# Nanobody substitutions against a diacylglycerol kinase family protein

The target is a diacylglycerol kinase family protein from Gammaproteobacteria.

Target sequence: MLACAALTWKYRMTTPRWRLILNGKSAGNDELRDAVGHWRGQGVQLEVRVTWEDGDAERYVAEAINHGVDVIVAAGGDGTLSAVAETLAHREEPAEALPSLALI

Starting nanobody, numbered sequentially: EVKLVESGGGLVQPGGSLRLSCAASGSTISIDTMGWYRQTPGKQRDLVADIDVGGTTSYGDSVKGRFTISRDNTKNTVYLQMNSLKPEDTAVYYCYGLDLRLRLYWGQGTQVTVSS

Predicted complex (target, then binder):
Amino acid sequence: MLACAALTWKYRMTTPRWRLILNGKSAGNDELRDAVGHWRGQGVQLEVRVTWEDGDAERYVAEAINHGVDVIVAAGGDGTLSAVAETLAHREEPAEALPSLALI
Amino acid sequence: EVKLVESGGGLVQPGGSLRLSCAASGSTISIDTMGWYRQTPGKQRDLVADIDVGGTTSYGDSVKGRFTISRDNTKNTVYLQMNSLKPEDTAVYYCYGLDLRLRLYWGQGTQVTVSS
Repeated sequence: MLACAALTWKYRMTTPRWRLILNGKSAGNDELRDAVGHWRGQGVQLEVRVTWEDGDAERYVAEAINHGVDVIVAAGGDGTLSAVAETLAHREEPAEALPSLALI
Repeated sequence: EVKLVESGGGLVQPGGSLRLSCAASGSTISIDTMGWYRQTPGKQRDLVADIDVGGTTSYGDSVKGRFTISRDNTKNTVYLQMNSLKPEDTAVYYCYGLDLRLRLYWGQGTQVTVSS
């Protein structure tokens, strides 16, 4: 089971919403598939998005913030992980308004 | 084996409309995320729109307000309503889908040409 850090994010009282951002090359990873099945079984509302080109990860992160997503999970090679992490790091919102990040 | 089949492409005048369809066939596996990307000759491809099983949509900046993605989960079919078409929308449009086991599928594409 992929471990997510004990979640310390601010004060969500609704069904948790997570966004998984993955590079298409990471599709088919068995451990990731098992984790997704487990998260959904636990009631996580999981939105899955596939990156195709430069800029996609950044767009998906911005959308996740605007939609009130609780956790962004980034899966893939170093490029995808870096794009997601860097986008979050450069946001001007206070930390409590931003989703938590899990890298896998 | 899941196959994605696109339809609805063609030639249309600027300002016109087309509706693309993409049906997943050959499997009972539910498709999670479905969407469209397009390839213009000489340019890199761009994401047009996608929609997940919960109905949450995403649009590329160049098509927001003009294109609408929707899906019929009972038919495993995604639709792209394209309005106010411009010459720069000319491209091959590819459907893609991600199943619940994160297997990625795409079609062979359908040509859309916007020309006066």

Every structure and binding effect here is a computed best guess, and none has been measured.

## 1. Positions 58 and 101

The binder's S58, in CDR2, hydrogen-bonds to target E63. Its R101, in CDR3, packs against target R33 and bonds to it through the backbone, despite their like charges. With S to N at position 58 and R to E at position 101, is the mutant at least as good as the starting design?

Prediction: No, it falls short. No reliable pose emerges to explain why, and the starting design remains the current lead.

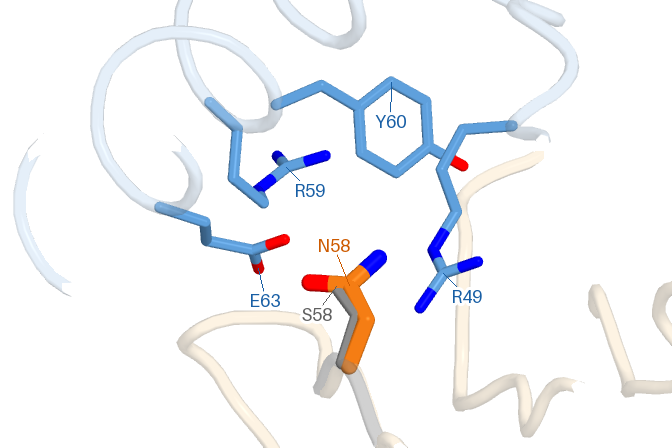
S to N at position 58, overlaid on the earlier pose near target R49, Y60 and E63, with the old side chain gray, the new one orange and the target blue. Throughout, dashed lines are the polar contacts of just the one model drawn; a bond that most other predictions lack is treated as absent in the text.

## 2. Position 104

The binder's L104, in CDR3, rests on target V50 and W52. Will L to F at position 104 let it engage the target more strongly?

Prediction: Yes, more strongly in the model, making this the current lead. F104 keeps both contacts and adds target L22 and G24, while binder Y37 bonds to target D56 and binder W106 meets target W52. The larger ring probably covers more of this nonpolar patch.

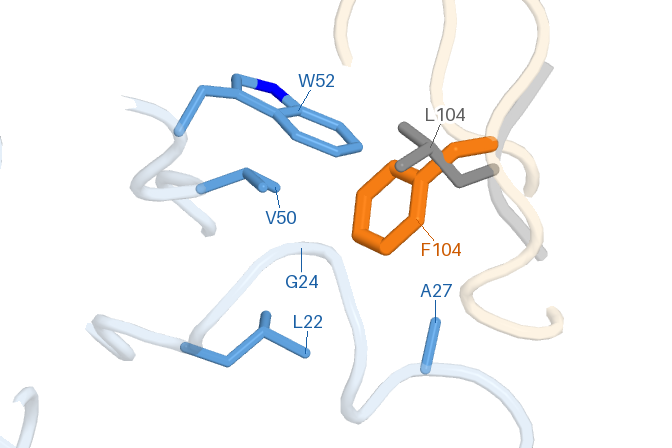
L to F at position 104, with target L22, G24, V50 and W52.

## 3. Positions 100 and 101

In CDR3, L100 grazes target R40 and R101 lies against target R33. What follows from L to W at position 100 and R to W at position 101?

Prediction: A steep decline, with no dependable pose. Two adjacent bulky rings may be hard to accommodate. The current lead stays.

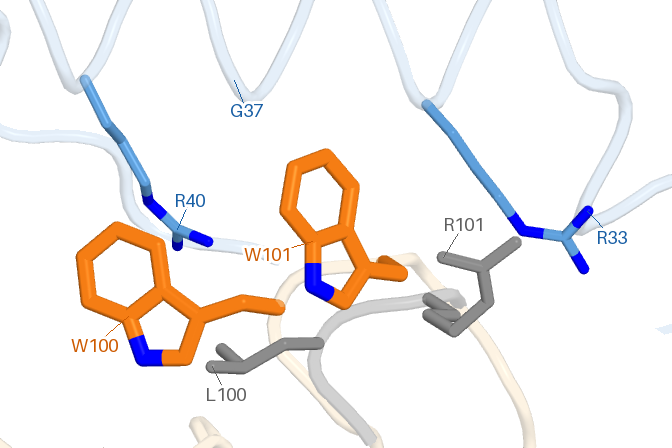
L to W at position 100 and R to W at position 101, with target R33 and R40.

## 4. Positions 33 and 101

The binder's T33, in CDR1, hydrogen-bonds to the backbone of target V48, and R101 contacts target R33. Do T to I at position 33 and R to Y at position 101 make it stickier?

Prediction: No, it is expected to be less sticky and is dropped. The pose is uncertain, but isoleucine's lack of a hydrogen-bonding hydroxyl may contribute.

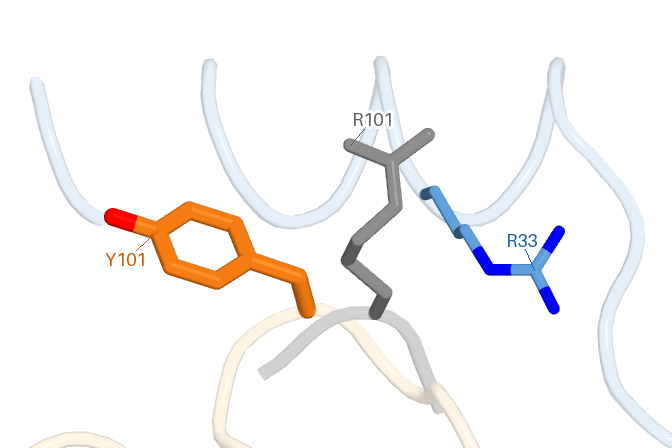
R to Y at position 101, with target R33.

## 5. Positions 32 and 33

In CDR1, D32 forms a salt bridge with target R40, and T33 bonds to target V48. With D to F at position 32 and T to I at position 33, does the mutant match the current lead?

Prediction: No, it falls far short and cannot be placed reliably. Neither nonpolar side chain can make the original bond, which may explain the loss.

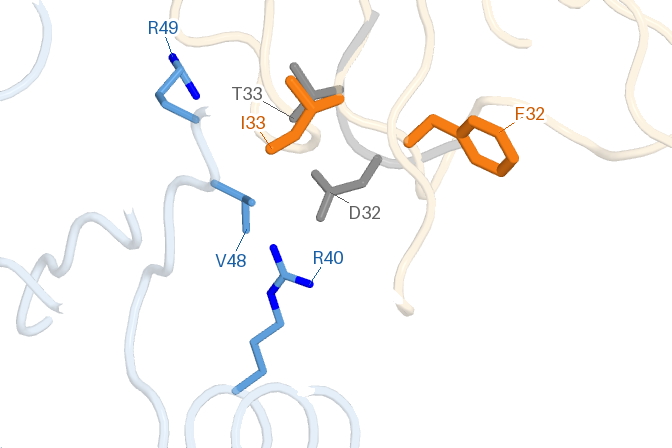
D to F at position 32 and T to I at position 33, overlaid on the earlier pose near target R40 and V48.

## 6. Positions 52 and 58

In CDR2, D52 pairs with target R49 but sits near the like-charged target E47. S58 bonds to target E63. Will D to S at position 52 and S to R at position 58 strengthen engagement?

Prediction: No, modelled binding is much weaker, so the current lead stays. Without a credible pose, the cause is unclear.

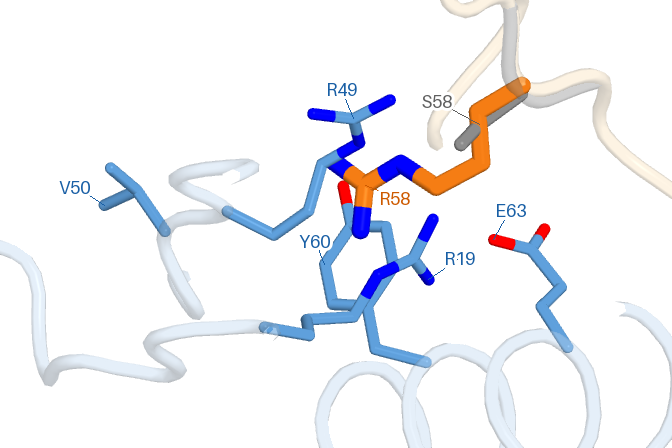
S to R at position 58, overlaid on the earlier pose near target R49, Y60 and E63.

## 7. Positions 32 and 58

The binder's D32 pairs with target R40, and S58 with target E63. What is the consequence of D to N at position 32 and S to T at position 58?

Prediction: A large decline, with no settled pose, and neither substitution is kept. Both look mild, but asparagine lacks the charge for a salt bridge and threonine adds a branch.

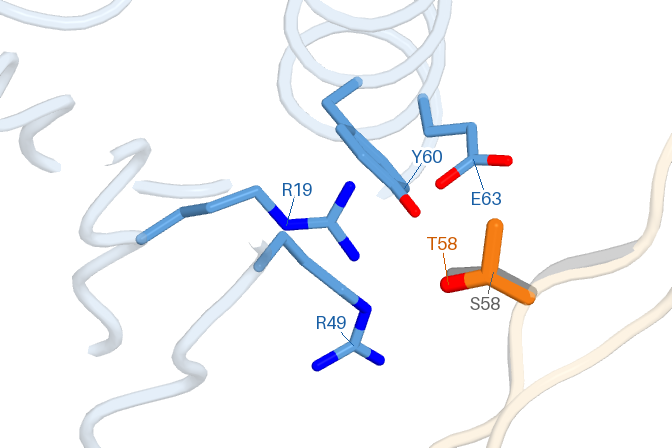
S to T at position 58, overlaid on the earlier pose near target R49, Y60 and E63.

## 8. Positions 57 and 59

In CDR2, T57 just brushes target H67, and Y59 skims target R59 and E63. Do T to R at position 57 and Y to R at position 59 make the binder stickier?

Prediction: No, it is computed to be less sticky and is set aside. The pose is unresolved, and such faint original contacts explain little.

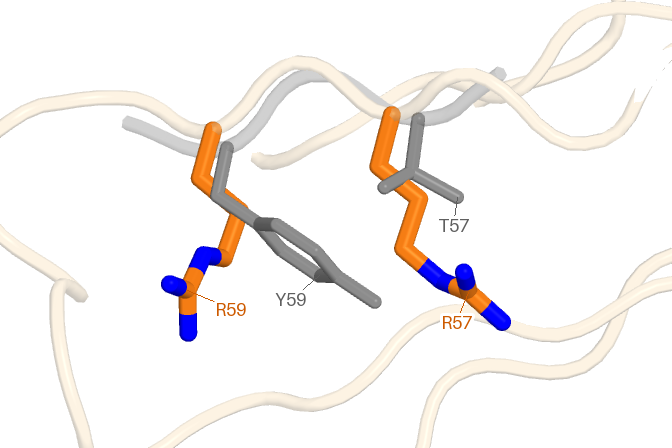
T to R at position 57 and Y to R at position 59, with no target residue close enough to draw.

## 9. Positions 32 and 50

The binder's D32 pairs with target R40. Its D50, in CDR2, pairs with target R49 and hydrogen-bonds to target Y60. Does a mutant with D to Y at position 32 and D to E at position 50 at least equal the current lead?

Prediction: No, it falls short, with no trustworthy pose. Tyrosine forfeits a charge, and the longer glutamate may fit its partners poorly.

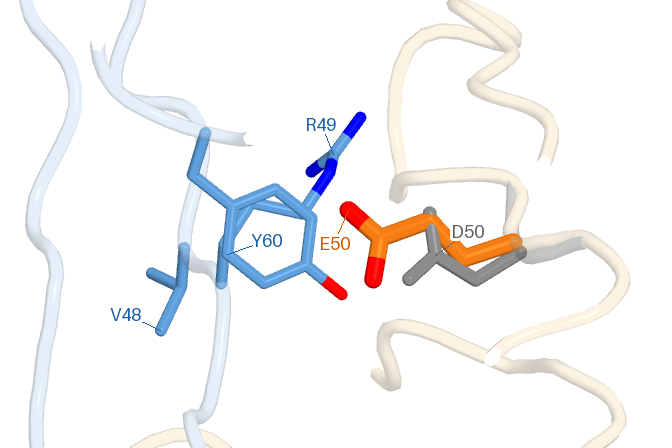
D to E at position 50, overlaid on the earlier pose near target R49 and Y60.

## 10. Positions 52 and 56

In CDR2, D52 forms a salt bridge with target R49, and T56 makes a backbone hydrogen bond to it. Will D to Y at position 52 and T to H at position 56 strengthen engagement?

Prediction: No, modelled binding is about as strong, so the current lead stays. The binder shifts, putting Y52 against target R40 and H56 against target Q45. Binder Y37 trades target W52 and D56 for V50, and the gains seem to offset the losses.

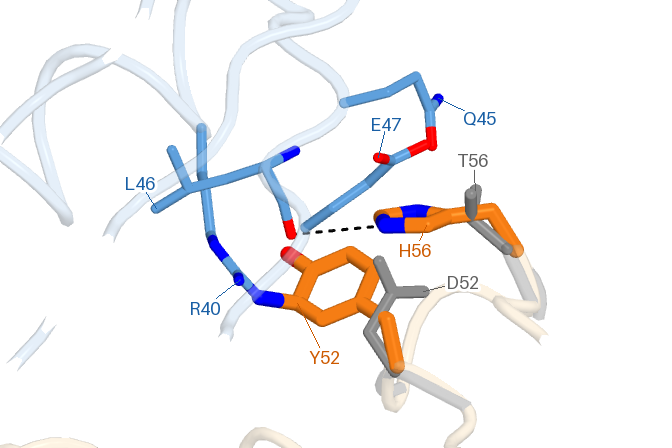
D to Y at position 52 and T to H at position 56 near target R40 and Q45, with the old binder overlaid on the new pose.

## 11. Positions 32 and 100

The binder's D32 pairs with target R40, which L100 only grazes. What effect do D to E at position 32 and L to G at position 100 have?

Prediction: Essentially none, and the current lead stands. E32 keeps the salt bridge, while G100 makes no lasting contact. Charge seems to matter more than length at position 32.

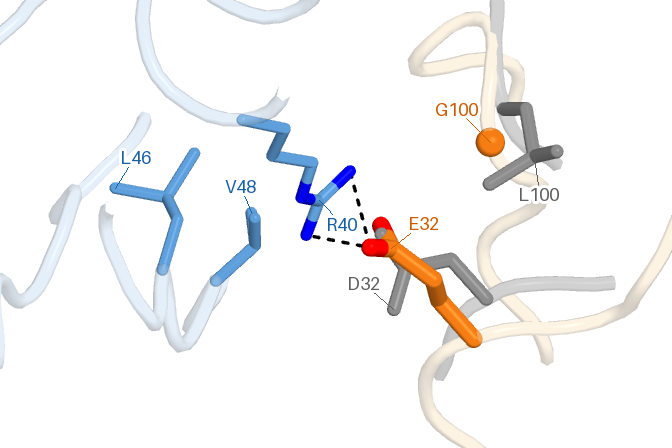
D to E at position 32 and L to G at position 100, with target R40, L46 and V48.

## 12. Positions 101 and 102

In CDR3, R101 contacts target R33, and L102 rests on target L32 and R33. Do R to D at position 101 and L to F at position 102 make the binder stickier?

Prediction: Yes, it is expected to be stickier and becomes the current lead. D101 packs against target R33 without the charge repulsion. F102 additionally reaches target L20, L22 and V36 and makes a backbone bond with target G28. Better charge matching and fuller nonpolar packing could both contribute.

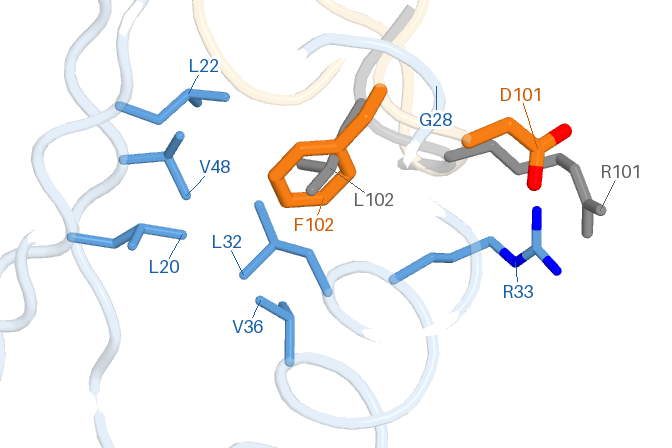
R to D at position 101 and L to F at position 102, with target L20, L22, L32, R33 and V36.

## 13. Positions 52 and 59

The binder's D52 lies against target E47 and pairs with target R49. Y59 skims target R59 and E63. With D to L at position 52 and Y to F at position 59, does the mutant match the current lead?

Prediction: No, it falls well short and lacks a reliable pose. Leucine cannot form the salt bridge, but that is an incomplete explanation, since mutant 10 tolerates losing it.

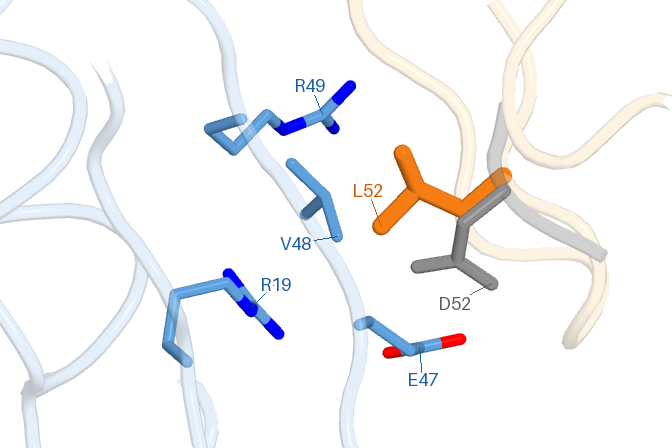
D to L at position 52, with target E47 and R49.

## 14. Positions 50 and 58

The binder's D50 bonds to target R49 and Y60. S58 now bonds to target R49 and E63 and touches target Y60. Will D to K at position 50 and S to D at position 58 strengthen engagement?

Prediction: No, computed binding is far weaker, and the mutant is dropped. Its pose is uncertain, but the old arrangement would put like charges together: K50 by target R49, and D58 by target E63.

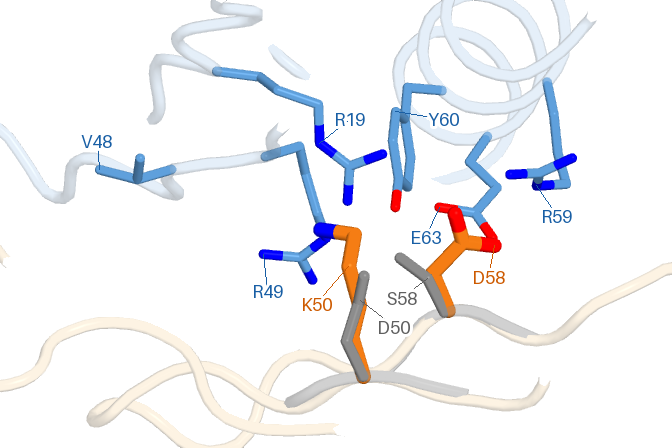
D to K at position 50 and S to D at position 58, overlaid on the earlier pose near target R49, Y60 and E63.

## 15. Positions 59 and 104

The binder's Y59 skims target R59 and E63, while F104 covers target G24, A27, V50 and W52. What follows from Y to H at position 59 and F to P at position 104?

Prediction: Improvement, and this becomes the current lead. H59 remains peripheral, and P104 keeps only target W52. Binder D101 gains a backbone bond with target N29, while F102 loses its bond with target G28. Proline may favor a useful loop shape, though the contacts alone do not explain the gain.

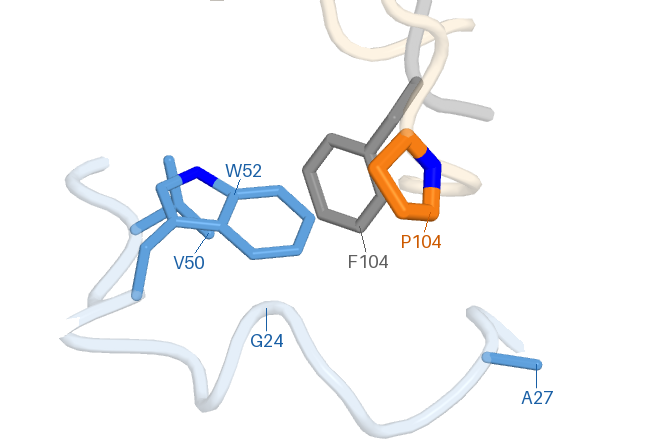
F to P at position 104, with target G24, A27, V50 and W52.

## 16. Positions 52 and 104

The binder's D52 contacts target E47 and R49, and P104 rests on target W52. Do D to M at position 52 and P to N at position 104 make it stickier?

Prediction: No, it is modelled as much less sticky, and the current lead stays. The binder shifts, leaving M52 only brushing target R40 and L46, and N104 bonding to the backbone of target N23 and G24. These bonds may not make up for the lost R49 salt bridge and CDR1 contacts with target V48.

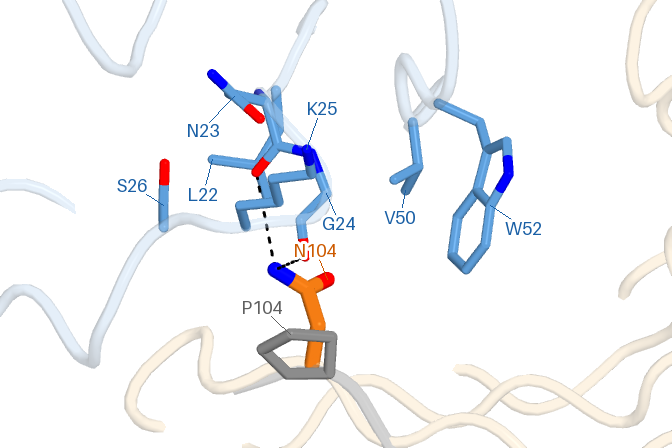
P to N at position 104, with target N23, G24, V50 and W52.

## 17. Positions 52 and 100

The binder's D52 pairs with target R49 beside target E47, and L100 now grazes target R33. With D to K at position 52 and L to G at position 100, does the mutant at least equal the current lead?

Prediction: Yes, it surpasses it and takes over. K52 lightly touches target R40, L46 and E47, and G100 grazes target R33. The binder shifts, bringing framework Q44 onto target R59 and framework R45 onto target W52. Lysine may suit target E47 better, as the shift alone seems insufficient: mutant 16 moves similarly.

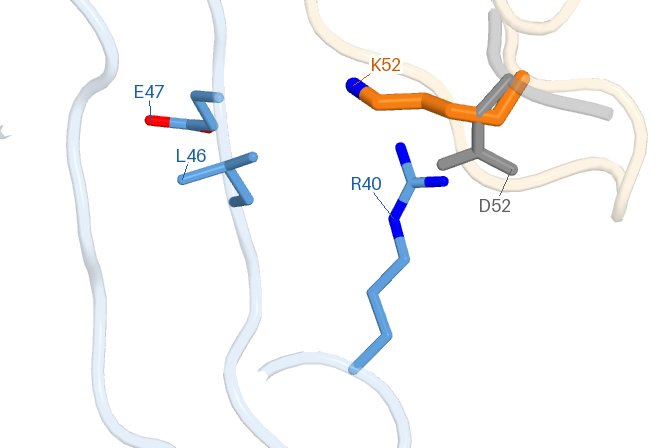
D to K at position 52 near target R40, L46 and E47, with the old binder overlaid on the new pose.

## 18. Positions 101 and 104

The binder's D101 now forms a salt bridge with target R33 and a backbone bond with target N29. P104 rests on target G24, S26 and V50. Will D to E at position 101 and P to L at position 104 strengthen engagement?

Prediction: No, modelled binding is much weaker, and neither substitution is kept. E101 retains both bonds and L104 even adds target L22, although binder Y96 loses target V50. The contacts explain little, but losing proline's rigidity may matter.

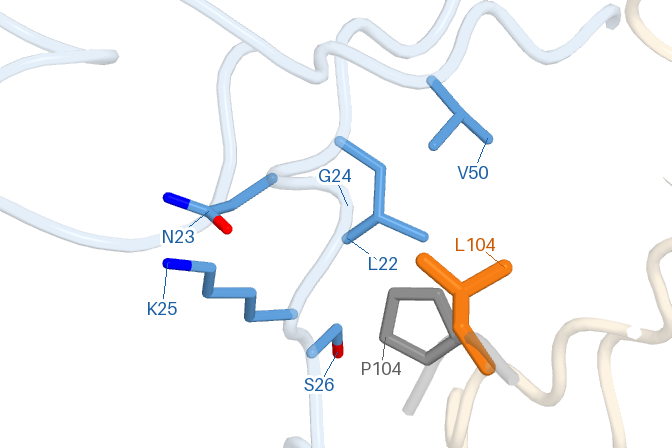
P to L at position 104, with target L22, G24, S26 and V50.

## What the predictions favor

Mutant 17 is the best design, with a confidently modelled interface and far better predicted binding than the start. It carries the new residues K52, H59, G100, D101, F102 and P104.

Final sequence: EVKLVESGGGLVQPGGSLRLSCAASGSTISIDTMGWYRQTPGKQRDLVADIKVGGTTSHGDSVKGRFTISRDNTKNTVYLQMNSLKPEDTAVYYCYGLDGDFRPYWGQGTQVTVSS

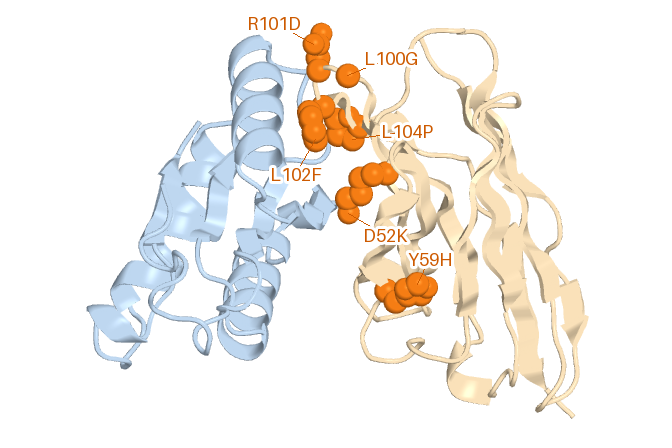
The final complex, with the target pale blue, the binder pale orange and the changed side chains as orange spheres.

The predictions favor nonpolar packing from CDR3: F102 against target L20, L32 and V36, L98 against target V48, and Y96 and P104 against target V50. At position 104, phenylalanine beats leucine, and proline, introduced alongside H59, does better still. The framework contributes too, with Y37 and W106 meeting target V50 and R45 and W106 meeting target W52.

Target arginines appear to suit acidic partners: binder D32 for R40, D46 for R59 and D101 for R33. Binder positions 52, 59 and 100 make little contact in the end, so the case for their residues is less certain.

The predictions discourage removing the charge at binder position 32, placing large aromatics at 101, replacing P104 with asparagine or leucine, and, at least in the earlier pose, changing T33, D50 or S58. Each warning comes from paired substitutions, so none can be pinned on one position alone.